# Editing a nanobody against a LexA repressor DNA-binding domain-containing protein

The target is a LexA repressor DNA-binding domain-containing protein from Chloroflexota.

Target sequence: MTTSMPRRMQPITRKVYIFVRDYIHDNRRSPTLREIGNACYISHTSVIRHLDKLEGMGWLEREPNMPRSMRLGDLAPDAD

Starting nanobody, numbered sequentially along the chain: QVQLQESGGGLVEAGGSLRLSCLGSGLLLSNYGMGWFRQAPGKEREFVASINPSGDRTNYADSVKGRFTISRDNAKNTVYLQMSSLKPEDTAVYYCAGTFWSFEIVWGQGTQVTVSS

Every structure here is a prediction, and every binding outcome is deduced from those predictions without any measurement.

1. With I105E in the binder's CDR3, computed binding goes down sharply. Ile105 pairs its backbone with that of target Arg7 and rests against Arg7, Arg8, Met57 and Trp59. The glutamate variant has no reliable placement on the target. Despite the nearby arginines, a carboxylate probably suffers from being partly buried against methionine and tryptophan.

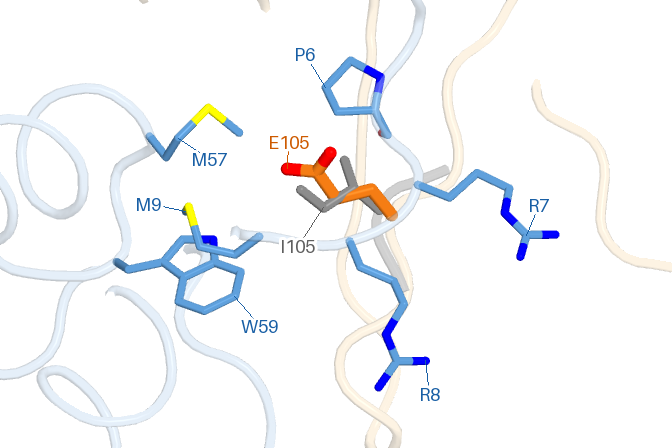
Edit I105E, overlaid on the earlier pose, near target Arg7, Arg8, Met57 and Trp59, with the old side chain gray, the new one orange and target residues blue. Each close-up shows one of several predicted models, with close polar atoms joined by dashes; the text follows the consensus of the predictions, so the two can differ.

2. The CDR1 edit G33K is predicted to be deleterious. Binder Gly33 only grazes target Asp74 and Leu75, and with lysine the complex becomes uncertain. A salt bridge to Asp74 might seem within reach, but the space beside this glycine may be too small for a long side chain.

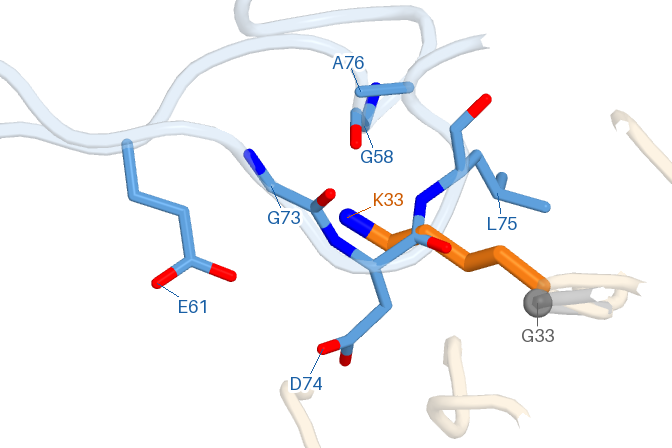
Edit G33K, overlaid on the earlier pose, near target Asp74 and Leu75.

3. T99M, in CDR3, brings a large drop in computed binding. Binder Thr99 hydrogen-bonds to target Trp59 and the backbone of Leu75 while fitting against Trp59 and Pro77. Methionine is longer and has no hydroxyl, so it probably disturbs both the fit and the polar bonds. No dependable pose emerges.

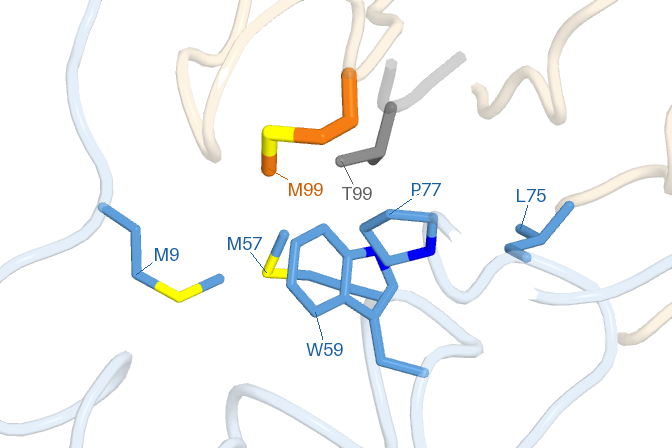
Edit T99M beside target Trp59, Leu75 and Pro77.

4. Computed binding goes down with I105V. Valine keeps the branched, nonpolar character of binder Ile105 and is just one carbon smaller, yet the variant cannot be positioned with confidence. Being hydrophobic is apparently not enough here: the side chain may also need isoleucine's reach to fill the space by target Met57 and Trp59.

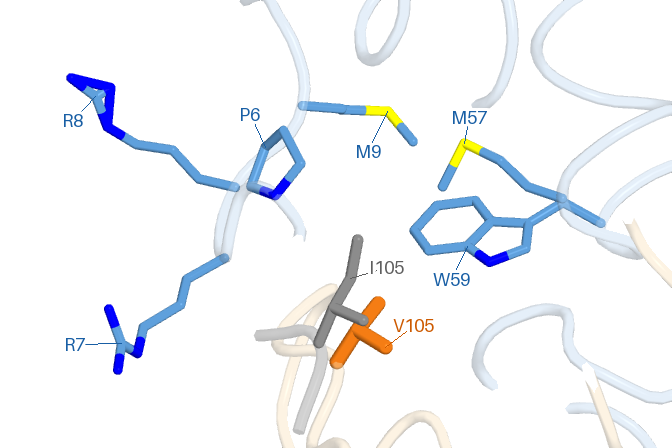
Edit I105V beside target Arg7, Arg8, Met57 and Trp59.

5. W101R, in CDR3, is predicted to be beneficial. Binder Trp101 has no lasting contact with the target, whereas Arg101 brushes target Pro77 and Asp78. Elsewhere, binder Trp107 gains contact with target Arg7 but loses Met5 and its hydrogen bond to the Pro6 backbone, and binder Arg45 approaches the like-charged Arg7. A positive charge plausibly suits the target's acidic C-terminal end, although no salt bridge appears there. This variant becomes the working design.

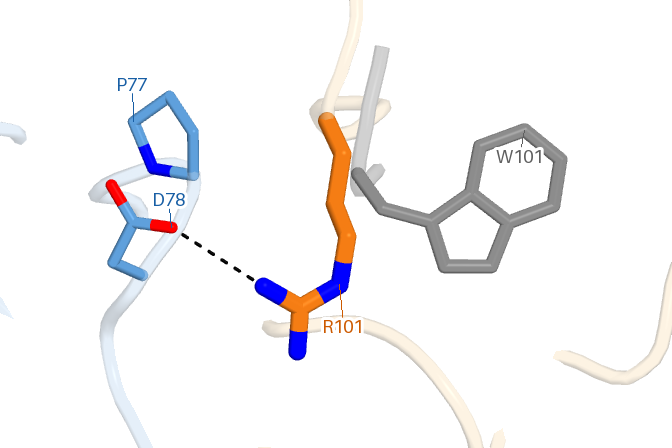
Edit W101R beside target Pro77 and Asp78.

6. Combining S50N and R57K in CDR2 with R101S and S102R in CDR3 is predicted to be strongly deleterious. In the working design, Ser50 hydrogen-bonds to target Asp74 and touches Leu75, while binder Arg57 forms a salt bridge with Asp74 and a hydrogen bond to the Leu72 backbone. Binder Arg101 and Ser102 make only light contacts, the latter with target Arg8. The variant has no trustworthy pose. Disturbing both partners of Asp74 could be responsible, as could placing an arginine near Arg8, but the effects cannot be separated.

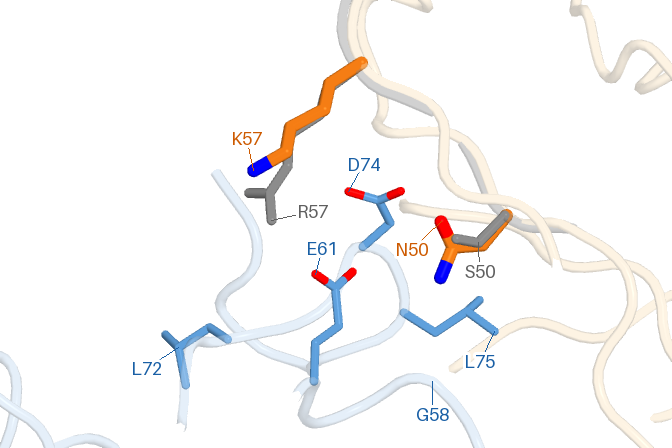
Edits S50N and R57K, overlaid on the earlier pose, near target Leu72, Asp74 and Leu75.

7. When R101D reverses the charge at binder position 101, computed binding goes down. Asp101 lacks the arginine's glancing contact with target Pro77 and Asp78, and binder Glu104 loses its salt bridge to target Arg8. Repulsion from target Asp78 and Asp80 is a reasonable explanation, consistent with arginine outperforming the uncharged tryptophan. Arg101 stays.

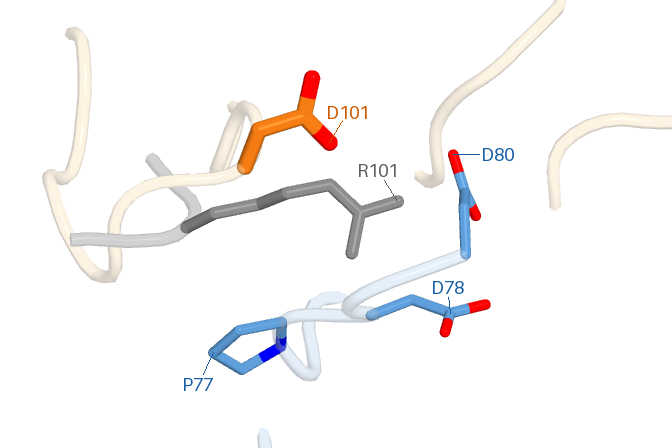
Edit R101D beside target Pro77, Asp78 and Asp80.

8. The CDR3 edit F103V lowers computed binding steeply. The ring of binder Phe103 lies against target Arg14, Tyr17 and Ile18 on a helix, and against Trp59 and Pro77 in loops. With valine, the prediction no longer settles on a convincing complex. A small branched side chain presumably cannot span a pocket assembled from such distant parts of the sequence.

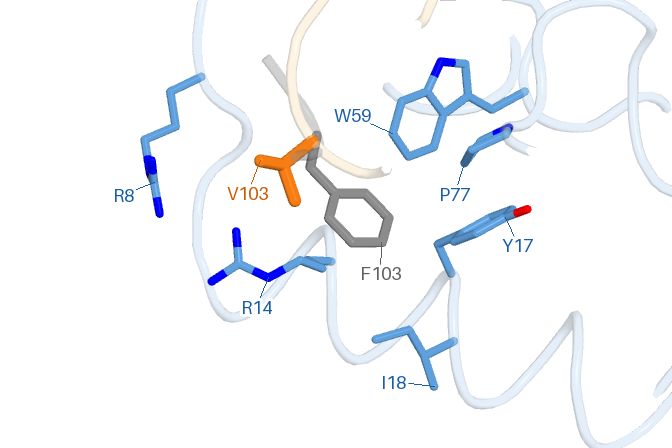
Edit F103V among target Arg14, Tyr17, Ile18, Trp59 and Pro77.

9. With F100L, also in CDR3, computed binding goes up. Phenylalanine and leucine alike only skim target Pro77, and the one change elsewhere is that binder Phe47 loses contact with target Gly58. The contacts do not explain the gain. Leu100 joins Arg101 in the working design.

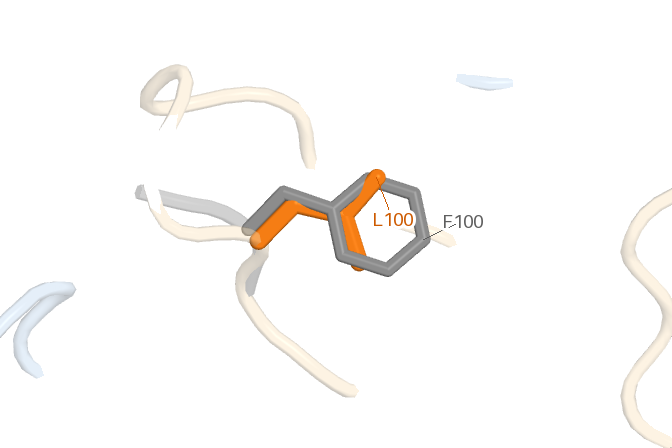
Edit F100L, with no target residue near enough to be drawn.

10. Computed binding falls heavily when S50T and N52K in CDR2 are made together with T99S and I105F in CDR3. Before the edits, binder Ser50 and Asn52 both meet target Asp74, Thr99 bonds to Trp59 and the Leu75 backbone, and Ile105 lies against Arg7, Met57 and Trp59. Afterwards the binder's placement is unresolved. Both hydroxyls survive, but all four side chains change shape, and no single edit can be blamed.

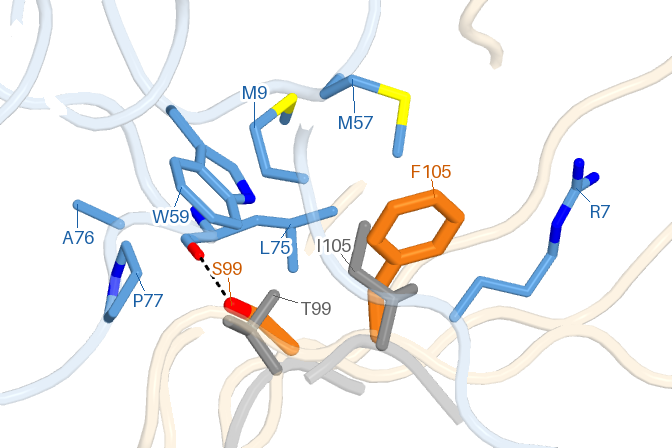
Edits I105F and T99S near target Arg7, Met57, Trp59, Leu75 and Pro77.

11. T99Y is predicted to be highly deleterious. The binder shifts, and Tyr99 lands against target Met57, giving up the threonine's contacts with Trp59, Leu75 and Pro77. Binder Phe37 leaves target Met57 and Leu75, and binder Ser50 loses its hydrogen bond to Asp74. New contacts, from binder Arg45 to target Pro6 and binder Phe103 to target Met9, do not compensate. Tyrosine has a hydroxyl, but its ring seems too large for the threonine's site.

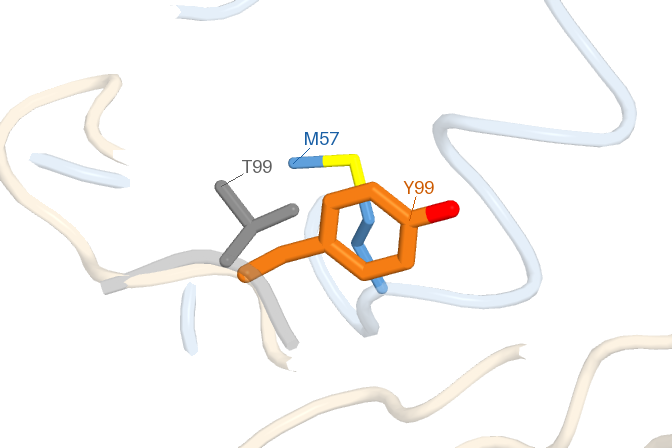
Edit T99Y beside target Met57, with the old binder overlaid on the new pose.

12. Together, L29I and N31P in CDR1 and N52S and P53A in CDR2 are predicted to be beneficial. Binder positions 29 and 31 have no persistent target contact before or after. Ser52 touches target Asp74 more lightly than Asn52 does, and Ala53 drops the proline's contact with target Ala79. Elsewhere, binder Gln39 gains a hydrogen bond to target Ser4, binder Phe47 regains Gly58, and binder Asn59 trades a backbone hydrogen bond to Asp74 for contact with Glu61. The benefit may come indirectly from how the binder sits, and it cannot be assigned to one edit. All four enter the working design.

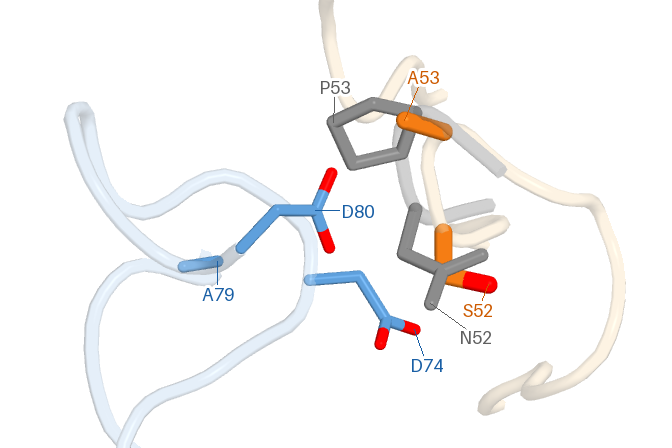
Edits N52S and P53A near target Asp74, Ala79 and Asp80.

13. G33K, repeated on the new working design, makes computed binding go down sharply. Binder Gly33 still lies at the edge of target Asp74 and Leu75, and lysine again leaves the pose in doubt. The neighboring CDR edits have evidently not made this position tolerant of a long, charged side chain.

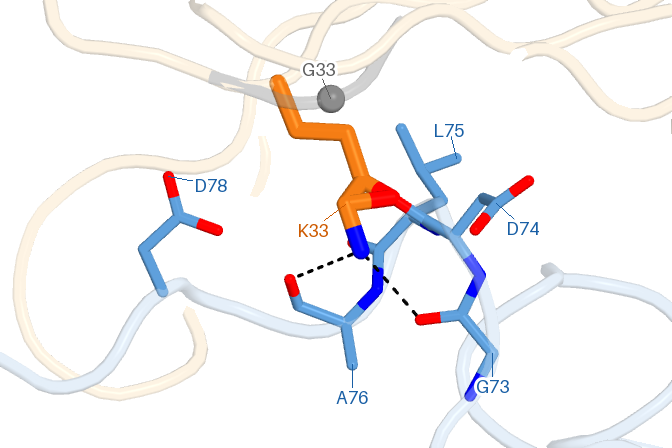
Edit G33K near target Gly73, Asp74 and Leu75.

14. The CDR2 edit R57D is predicted to be deleterious. Binder Arg57 forms a salt bridge with target Asp74, whereas Asp57 sets one carboxylate near another. Replacing attraction with repulsion is the likely cause, and it agrees with the earlier sign that this end of the target favors positive partners.

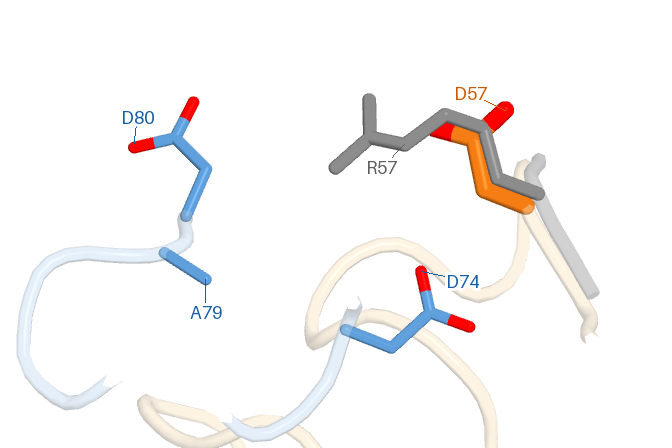
Edit R57D near target Asp74, Ala79 and Asp80.

15. For I105Y, the drop in computed binding is large. Binder Tyr105 keeps the backbone pairing with target Arg7, still touches Met57 and Trp59, and adds a hydrogen bond to the Met57 backbone. However, it loses the isoleucine's packing against Arg7 and Arg8, and binder Trp107 loses its packing against target Pro6. Taken with the glutamate and valine variants, this suggests that a close nonpolar fit matters more here than an extra hydrogen bond.

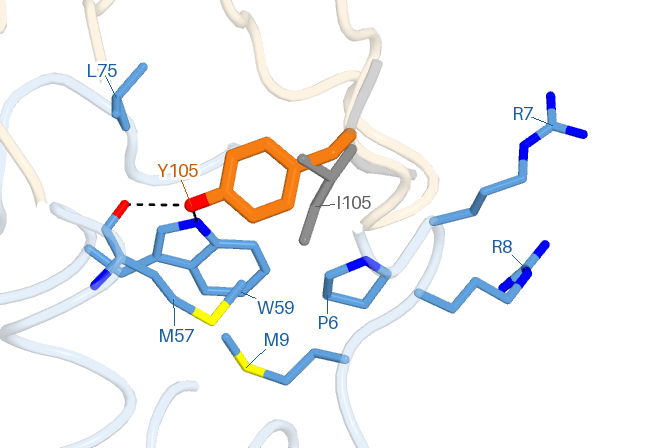
Edit I105Y among target Pro6, Arg7, Arg8, Met57 and Trp59.

16. S50M is predicted to be strongly deleterious. Binder Ser50 sits against target Asp74 and Leu75 and hydrogen-bonds to the aspartate. Methionine cannot supply that bond and needs more room, either of which could explain why no credible complex results. Unlike the earlier combinations, this variant shows that changing position 50 alone can cause a large predicted loss.

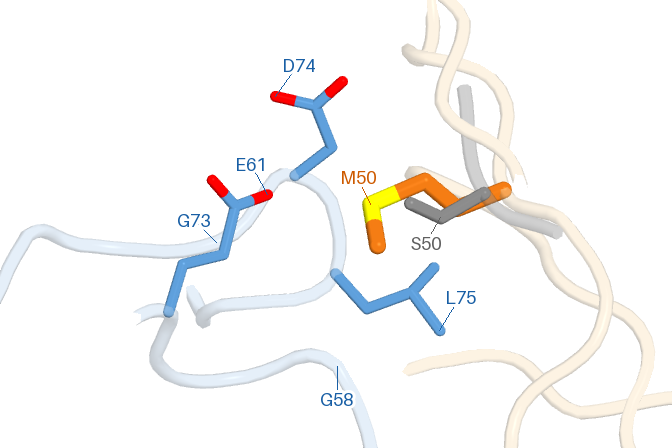
Edit S50M beside target Asp74 and Leu75.

17. Computed binding goes down with T99V. Valine has nearly the shape of threonine, and binder Val99 nestles against target Trp59, Leu75 and Pro77, but both hydrogen bonds disappear. Binder Gln39 and Arg45 also lose their bonds to target Ser4, and binder Asn59 leaves Glu61, while Arg45 gains Pro6. Since this loss is milder than with methionine or tyrosine, compact shape and a hydroxyl both appear to contribute.

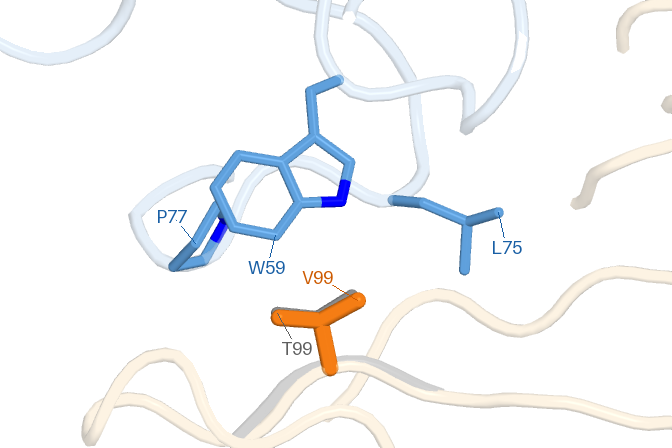
Edit T99V beside target Trp59, Leu75 and Pro77.

18. The CDR3 edit S102T is predicted to be neutral. Binder Ser102 hydrogen-bonds to target Arg8 through its backbone, while Thr102 only brushes that residue. The bond apparently contributes little, and the added methyl group is tolerated. The working design keeps serine.

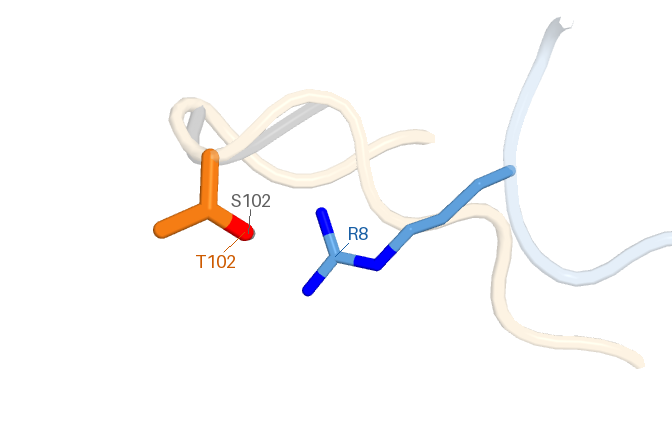
Edit S102T beside target Arg8.

19. With G35K in CDR1, computed binding goes down a long way. Binder Gly35 makes only faint contact with target Leu75, and the lysine variant has no well-defined pose. As at position 33, a glycine that contributes little directly may be leaving room for the target to approach.

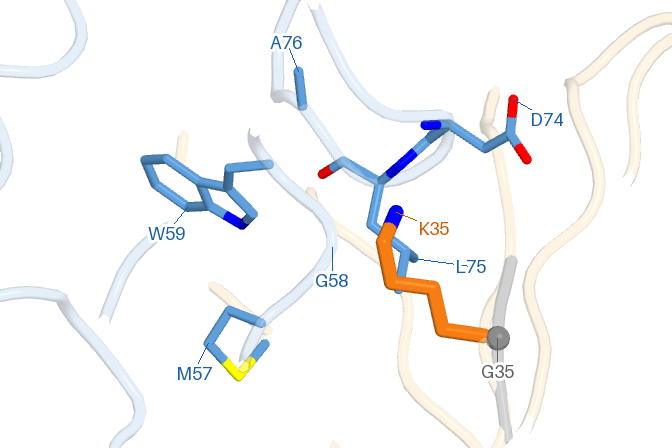
Edit G35K, overlaid on the earlier pose, near target Met57, Trp59 and Leu75.

The best design overall is variant 12, which carries L29I, N31P, N52S, P53A, F100L and W101R. Its computed binding is far above that of the starting design, and its interface is predicted with confidence.

Final sequence: QVQLQESGGGLVEAGGSLRLSCLGSGLLISPYGMGWFRQAPGKEREFVASISASGDRTNYADSVKGRFTISRDNAKNTVYLQMSSLKPEDTAVYYCAGTLRSFEIVWGQGTQVTVSS

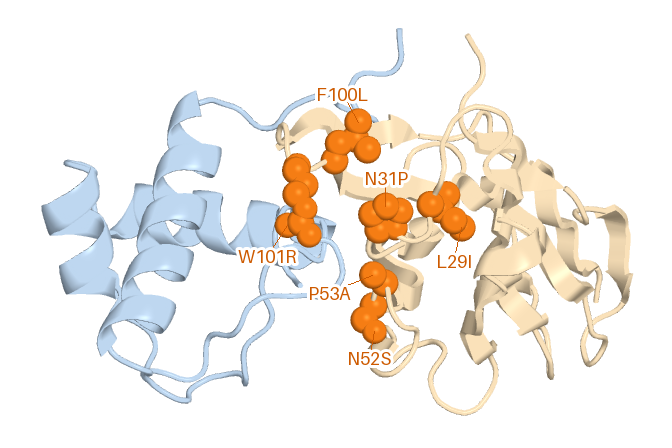
The whole final complex, with the target pale blue, the binder pale orange and the side chains that differ from the start as orange spheres.

Against this target, the predictions favor a closely fitted CDR3 around target Trp59. Binder position 99 calls for threonine's compact shape and hydroxyl, position 103 for a large ring such as phenylalanine reaching the target helix, and position 105 for isoleucine against target Arg7, Arg8, Met57 and Trp59. Near the target's acidic end, they favor a small hydrogen-bond donor at binder position 50 and arginine at 57, both engaging Asp74, along with arginine at 101 near Asp78.

Framework residues complete the modelled interface, although none was edited. Binder Phe37, Phe47, Tyr95 and Trp107 together cover target Met5, Pro6, Met57, Gly58 and Leu75, while binder Gln39 and Arg45 bond to target Ser4.

The predictions disfavor acidic side chains at binder positions 57, 101 and 105, lysine in place of Gly33 or Gly35, added bulk at 50 or 99, a small side chain at 103, and either valine or tyrosine at 105. Every predicted gain comes from editing residues at the margin of the interface or outside it, with the central side chains left intact.